The target is the protein SprT from Actinobacillus succinogenes.

Target sequence: MEQQTRFRHLKMQIQRKLNACLQKSEQFFDRTFAVPTVSYEVRGIKAGVAYLQKNAIKFNRTLLLENPSEFVNQVVPHELAHLIVYQLFGRVKPHGKEWQAVMTNVFQLPAETYHQFDVKSVQGKTFAYRCGCRIHQLSVRRHNKIQRERAVYLCQYCKGRLEPVNKICP

Starting minibinder: MTREEAIELGREFLEDLDDDDADLELESIEDLGDDRWRLRFVAAPDYPDSYGSDDDSPLIIVFTIER

Co-folded model of the target and the binder:
């Protein structure tokens, strides 16, 4: 069976799982929630990303194909919960009590914040940058934007500009 | 150029450079005068690394759009 056909089948499973979790949320809170848009462009070691203002989720196609059942059952509700929490409470701590309550009380799933997927196939080179408070590992794309002086990245927490850790001026 | 035009140009800039930054949320826009605008976009605050990472410190991207 070709990988394209398997991927199409898995996308259908993702959508069914999203719809089921959305129905659970609507029944639990007695209100409607916006239906998210979905795409599959996440790269690297992240399984998924929730975009709060756009009400969108991006998933990692490679990790989905490598871990289909666990991805559908765990990653999908994890990301949807972020969108549900945003619609209920606005911007709160991402994996705080609100998110944990949706996972455990609405979806009846453990509120785990890490996956145990093997990431060797998706692990890309990262570049160490620091601000005033911590070290950030940036993707090649973000690194290149900084090196080409097309943009500046700041830490949202300390507001400090990200600078390369190992760059040595002669 | 208008505020709305500057926002559209800023989104095109993000899309042209990196798909991961194309979906960032506009946090603020500042008129610098002379058809120059400073835009600040926030990586989505729920950027879980590795599915459920505890890294809660999203990044801000800042750049200038000009005619």
């Amino acid at each position: 069976m070709e990988q394209q056909t398997r991927f199409r089948h898995l996308k259908m499973q993702i959508q069914r799982k999203l719809n089921a979790c959305l129905q659970k949320s609507e029944q639990f809170f007695d209100r409607t929630f916006a239906v998210p848009t979905v795409s599959y462009e996440v790269r690297g070691i992240k399984a998924g990303v929730a975009y709060l203002q756009k009400n969108a989720i991006k998933f990692n196609r490679t990790l989905l194909l490598e871990n289909p059942s666990e991805f559908v059952n765990q990653v999908v509700p994890h990301e949807l919960a972020h969108l549900i929490v945003y619609q209920l409470f606005g911007r709160v701590k991402p994996h705080g009590k609100e998110w944990q309550a949706v996972m455990t009380n609405v979806f009846q799933l453990p509120a785990e914040t890490y996956h145990q997927f093997d990431v060797k196939s998706v692990q890309g080179k990262t570049f160490a940058y620091r601000c005033g408070c911590r070290i950030h590992q940036l993707s090649v794309r973000r690194h290149n934007k900084i090196q080409r002086e097309r943009a500046v990245y700041l830490c949202q927490y300390c507001k400090g500009r990200l600078e390369p850790v190992n760059k040595i001026c002669p | 150029m208008t505020r709305e035009e500057a926002i559209e140009l800023g989104r095109e800039f993000l899309e042209d450079l990196d798909d991961d930054d194309a979906d960032l949320e506009l946090e603020s826009i500042e008129d610098l005068g002379d058809d120059r605008w400073r835009l600040r976009f926030v990586a989505a605050p729920d950027y879980p690394d590795s599915y459920g990472s505890d890294d809660d410190s999203p990044l801000i991207i800042v750049f200038t759009i000009e005619r």

All structures and mutation effects described here come from computational predictions, not from measurements.

## Variant 1: positions 19, 46 and 56

Following mutation of the binder's aspartate 19 to glutamate, aspartate 46 to tyrosine and aspartate 56 to glutamate, the complex is predicted to be about equally stable. The binder shifts, and Glu19 makes a new salt bridge with target Arg141. Position 46 trades target Leu52 and His82 for Arg91, Val92 and Lys93, while Glu56 only grazes the target. Losses elsewhere may cancel the gains. The starting design remains the reference, the one new variants are built on.

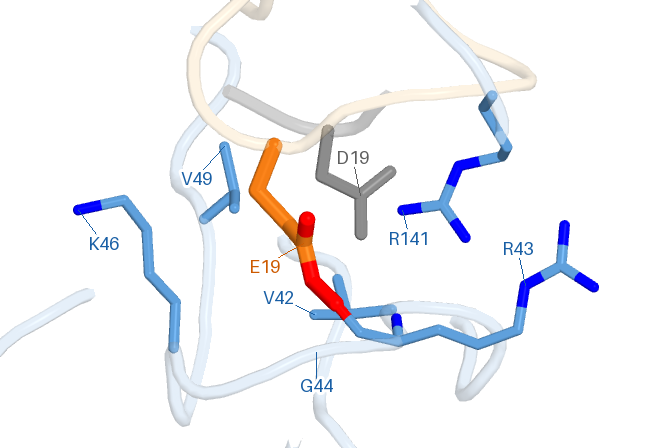
Aspartate 19 to glutamate near target Arg43 and Arg141, with the old side chain gray, the new one orange and target residues blue. Dashes in these pictures mark polar contacts in a single prediction; the text counts only contacts that most of the models share.

## Variant 2: positions 23 and 53

With aspartate 23 to asparagine and serine 53 to aspartate, the modelled interaction is essentially unaffected. Position 23 loses its salt bridge to target Lys54. In a shifted pose, position 53 exchanges hydrogen bonds to target His95 and Thr113 for a salt bridge to Arg142, apparently leaving an even balance overall. Neither mutation is kept.

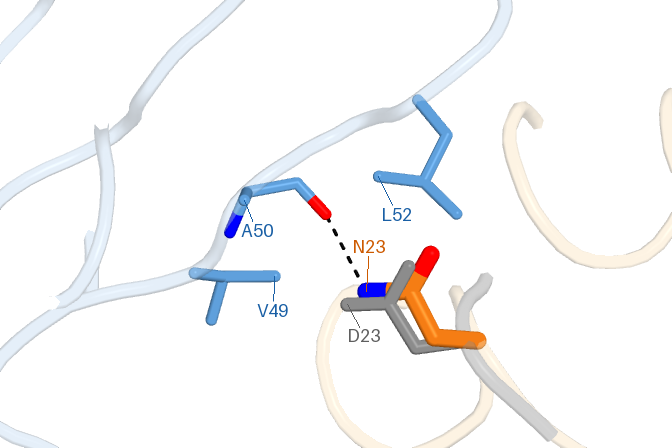
Aspartate 23 to asparagine beside target Val49, Ala50 and Leu52.

## Variant 3: positions 18, 23 and 50

Compared with the reference, the binder carrying aspartate 18 to tyrosine, aspartate 23 to leucine and serine 50 to leucine loses predicted affinity. The aspartates lay against target Arg141 and Lys54, so removing their negative charge may contribute. The new complex is too uncertain to confirm this, and the reference stands.

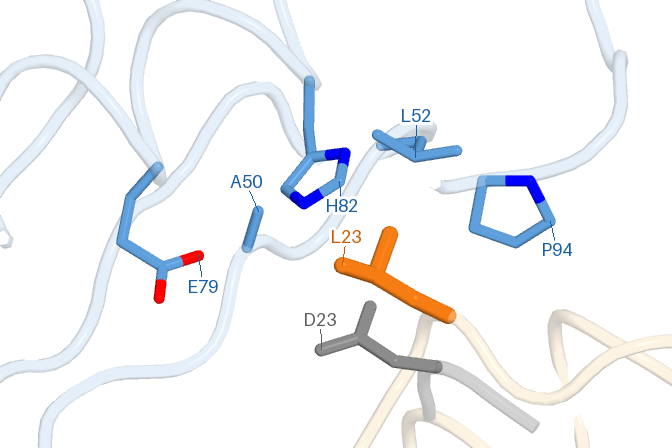
Aspartate 23 to leucine, with target Leu52, Glu79 and His82.

## Variant 4: positions 45, 61 and 63

When proline 45 to methionine, isoleucine 61 to tryptophan and phenylalanine 63 to tyrosine are introduced, the predicted complex is weaker. In the reference, Pro45 rests on target Arg91, and Ile61 on target Ala151 and Tyr153. Larger side chains may fit poorly there, though no reliable pose emerges. The mutations are dropped.

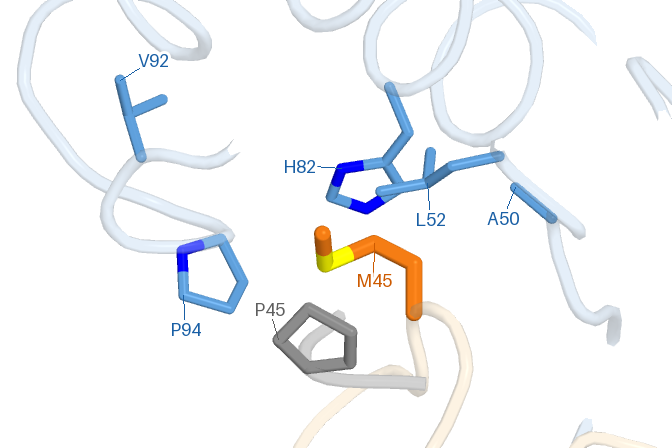
Proline 45 to methionine, with target Leu52, His82 and Pro94.

## Variant 5: positions 21, 50 and 54

If the binder changes aspartate 21 to tryptophan, serine 50 to tyrosine and aspartate 54 to tyrosine, the complex is expected to form more readily. Position 21 gives up salt bridges to target Arg142 and Lys145 and instead lies against Arg142. Tyr54 finds target Ile45, while Tyr50 makes only glancing contact.

As the pose shifts, binder Asp16, Asp18 and Asp19 pair with target Arg150, Lys145 and Arg141, respectively. The gain may come from adding packing while other acids take over the charge pairing. This becomes the reference.

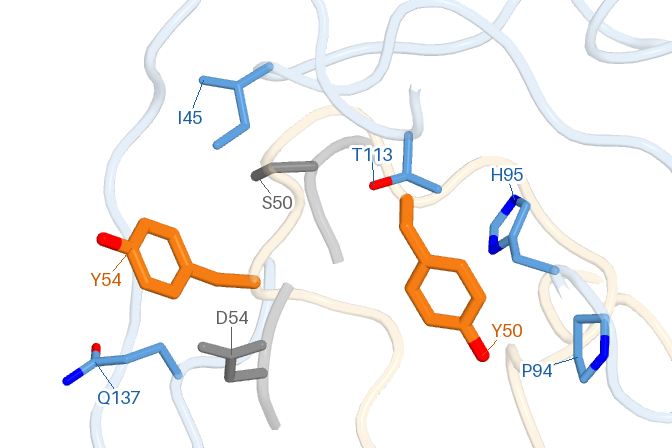
Serine 50 to tyrosine and aspartate 54 to tyrosine, with target Ile45, Thr113 and Gln137.

## Variant 6: positions 22, 48 and 54

Following alanine 22 to valine, proline 48 to valine and tyrosine 54 to aspartate, the modelled complex is far less stable. Binder Pro48 and Tyr54 touched target Val49 and Ile45, so lost hydrophobic packing is plausible, but the binder can no longer be placed with confidence. The reference is unchanged.

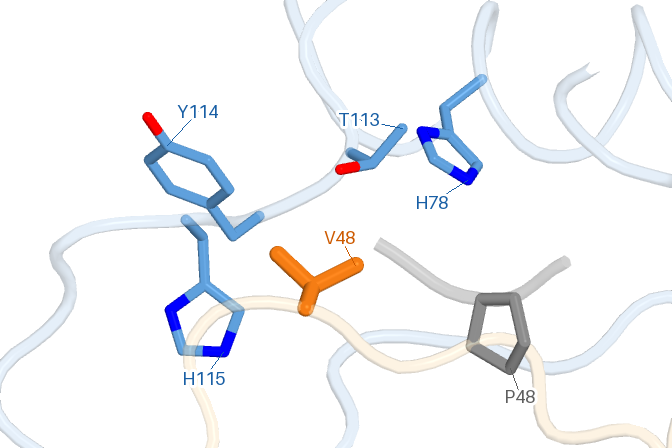
Proline 48 to valine, with target His78, Tyr114 and His115.

## Variant 7: positions 51 and 61

With tyrosine 51 to phenylalanine and isoleucine 61 to proline, binding is predicted to be strongly disfavoured. Tyr51 sat among target Val75, His78 and Tyr114, and phenylalanine preserves its ring. Proline is the likelier cause, since it could distort the binder strand that pairs with the backbone of target Val152 and Leu154. There is no dependable structure to check, and neither mutation is kept.

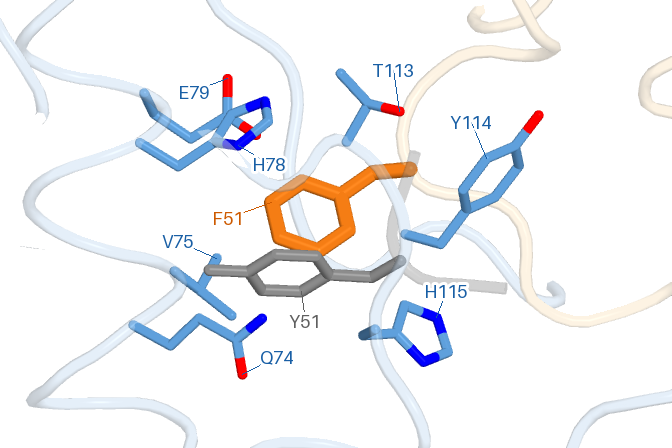
Tyrosine 51 to phenylalanine, with target Val75, His78 and Tyr114.

## Variant 8: positions 20, 47 and 53

Relative to the reference, the binder carrying aspartate 20 to glutamate, tyrosine 47 to aspartate and serine 53 to aspartate shows lower computed affinity. Asp20 paired with target Arg141 and Lys145, and Tyr47 covered target Leu52. A carboxylate probably suits that leucine poorly, although the new contacts are unresolved. The variant is set aside.

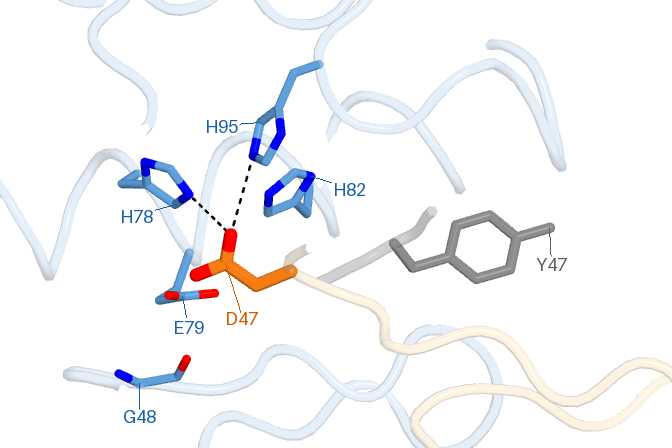
Tyrosine 47 to aspartate, with target His78, Glu79 and His82.

## Variant 9: positions 22, 47 and 52

When alanine 22 to tryptophan, tyrosine 47 to glutamine and glycine 52 to glutamine are introduced, predicted binding is little different. The binder repositions, with Trp22 against target His78, His82 and His95, Gln47 against target Thr113, and Gln52 lacking a steady partner. Salt bridges reshuffle too, and the extra aromatic contact brings no net benefit. The reference stays.

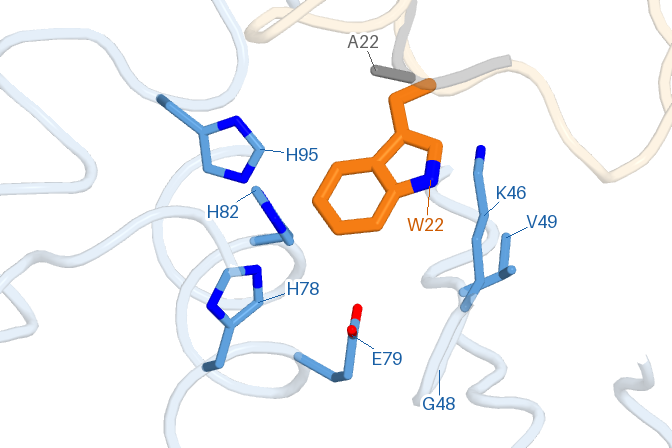
Alanine 22 to tryptophan beside target His78, His82 and His95.

## Variant 10: positions 49 and 62

If the binder changes aspartate 49 to isoleucine and valine 62 to isoleucine, the complex is predicted to form more readily. Asp49 only skimmed the target, near its acidic Glu79. In the adjusted pose, Ile49 nestles against target Leu52, His82 and Pro94 and makes a backbone hydrogen bond with Ala50.

Binder Ile62 keeps the valine's contacts, which points to the hydrophobic, strand-favouring Ile49 as the main contributor without proving it. Both mutations join the reference.

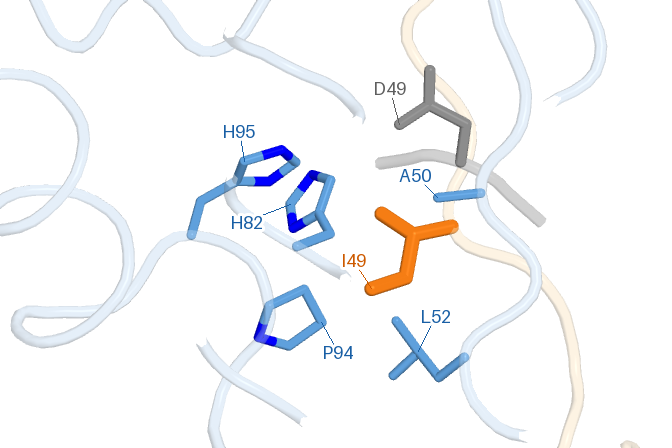
Aspartate 49 to isoleucine beside target Leu52, His82 and Pro94.

## Variant 11: positions 17 and 49

Following leucine 17 to phenylalanine and isoleucine 49 to aspartate, the computed complex is less stable. Phe17 touches target Arg142 and Tyr153 as well as Lys145. Asp49 retains the backbone bond but loses target Leu52, consistent with a preference for a nonpolar side chain here. The reference keeps Leu17 and Ile49.

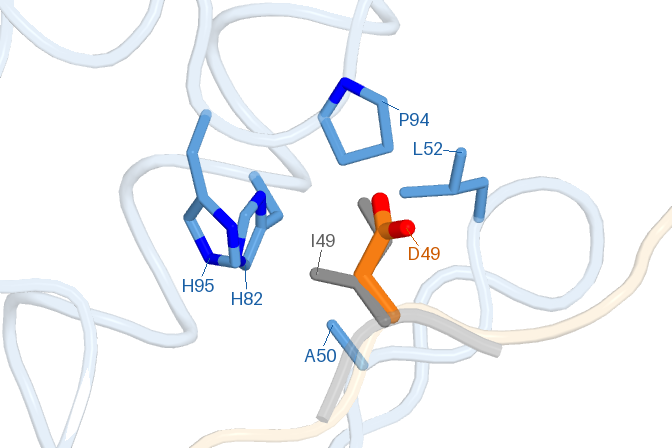
Isoleucine 49 to aspartate, with target Ala50, Leu52 and His82.

## Variant 12: positions 23, 49 and 50

With aspartate 23 to arginine, isoleucine 49 to aspartate and tyrosine 50 to serine, the interaction is expected to be heavily disfavoured. The mutations remove Ile49 and the ring that lay on target Lys46 and Val49, and reverse a charge beside target Tyr51. Any of these could matter, as the resulting pose is unreliable. None is kept.

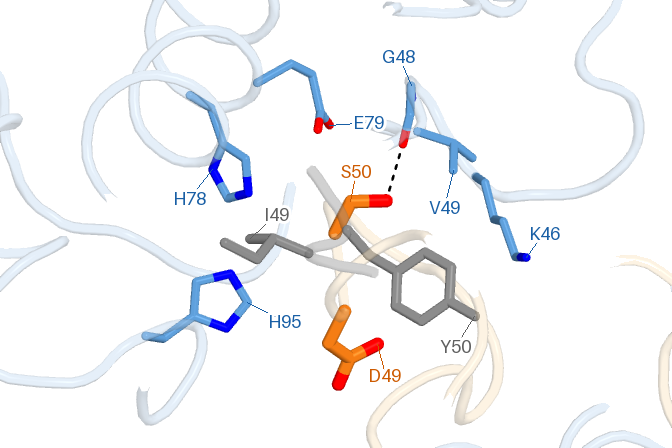
Isoleucine 49 to aspartate and tyrosine 50 to serine, with target Lys46, Val49 and Glu79.

## Variant 13: positions 51, 54 and 57

Compared with the reference, the binder carrying tyrosine 51 to serine, tyrosine 54 to leucine and serine 57 to tryptophan shows a large loss of predicted affinity. Tyr51 filled the site lined by target Val75, His78, Thr113, Tyr114 and His115, and bonded to the backbone of Ala47 and Gly48. Ser51 loses all of this.

Binder Leu54 moves to target Arg134, Ile135 and His136, while Trp57 stays by target Arg134 and Tyr157. Losing an aromatic anchor is the likeliest explanation, and the reference holds.

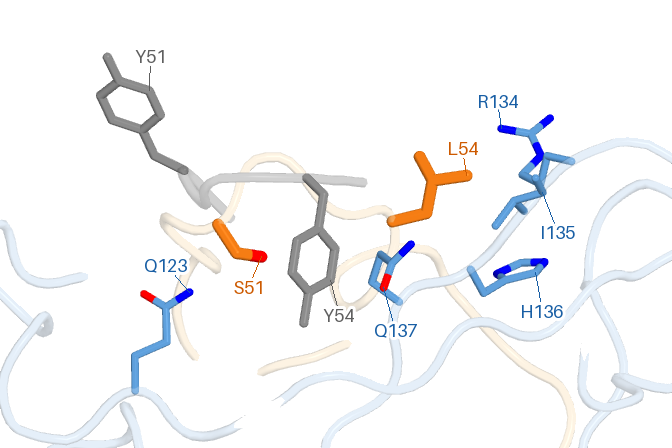
Tyrosine 51 to serine and tyrosine 54 to leucine, with target Gln123, Arg134 and His136.

## Variant 14: positions 53 and 59

When serine 53 to tryptophan and leucine 59 to tyrosine are introduced, the modelled complex is far weaker. Leu59 fitted against target His136, Tyr153 and Leu162, while Ser53 brushed target Ile45, Tyr114 and His115. Bulky rings may crowd either spot, but no trustworthy pose shows which. Both are discarded.

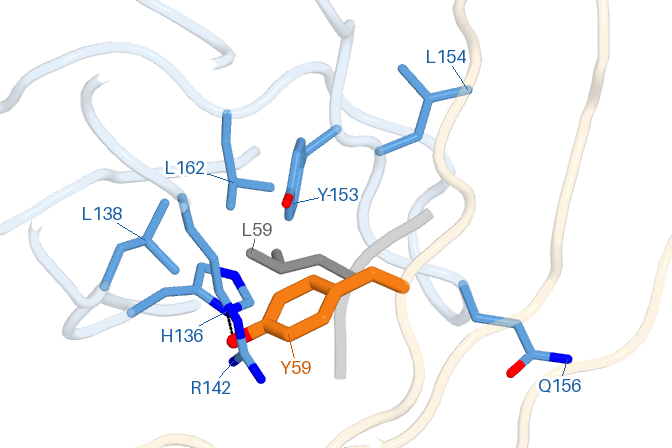
Leucine 59 to tyrosine, with target His136, Tyr153 and Leu162.

## Variant 15: positions 17, 51 and 53

If the binder changes leucine 17 to aspartate, tyrosine 51 to phenylalanine and serine 53 to proline, the complex is predicted to form far more readily. Where Leu17 simply leaned on target Lys145, Asp17 forms salt bridges with target Arg142 and Lys145 and a hydrogen bond to Tyr153.

Phe51 holds the tyrosine's site and adds target Gln74, suggesting that the hydroxyl is dispensable and that Pro61 was the problem in variant 7. Pro53 settles against target Ile45 and His115 and may stiffen its loop. Their contributions cannot be separated, and all three are kept.

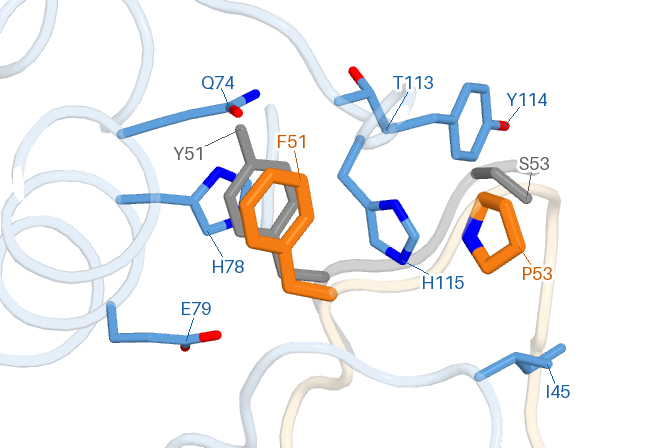
Tyrosine 51 to phenylalanine and serine 53 to proline, with target Ile45, His78 and His115.

## What SprT wants from a binder

The best design is variant 15, which also carries the mutations of variants 5 and 10 and is predicted to bind far better than the start.

Final sequence: MTREEAIELGREFLEDDDDDWADLELESIEDLGDDRWRLRFVAAPDYPIYFGPYDDSPLIIIFTIER

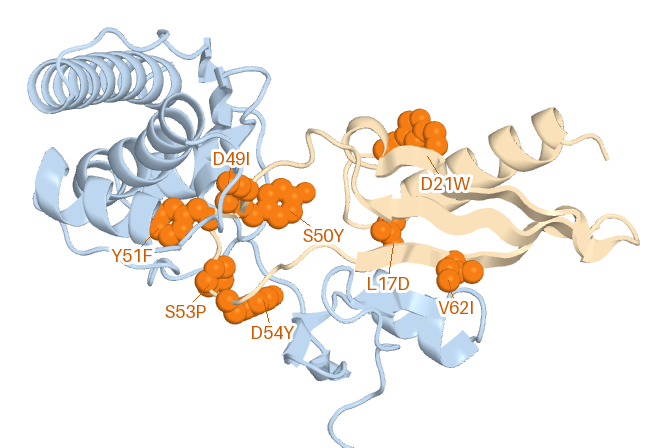
The final complex, with the target pale blue, the binder pale orange and side chains that differ from the start as orange spheres.

The predictions favour two binder strands that pair with the target's backbone. One carries a hydrophobic residue at 49, facing target Leu52, His82 and Pro94, and an aromatic ring at 51, facing target Val75, His78 and Tyr114. The other bonds through positions 60 and 62 and has aliphatic side chains from 59 to 62. Between them, binder Pro53 and Tyr54 cover target Ile45. Acidic residues at binder positions 16 to 19 complement target Arg141, Arg142 and Lys145.

The predictions argue against aspartate at 49, a small polar residue at 51, proline at 61 and bulky aromatics at 59 or 61. Because these mutations always came with others, each preference remains an inference.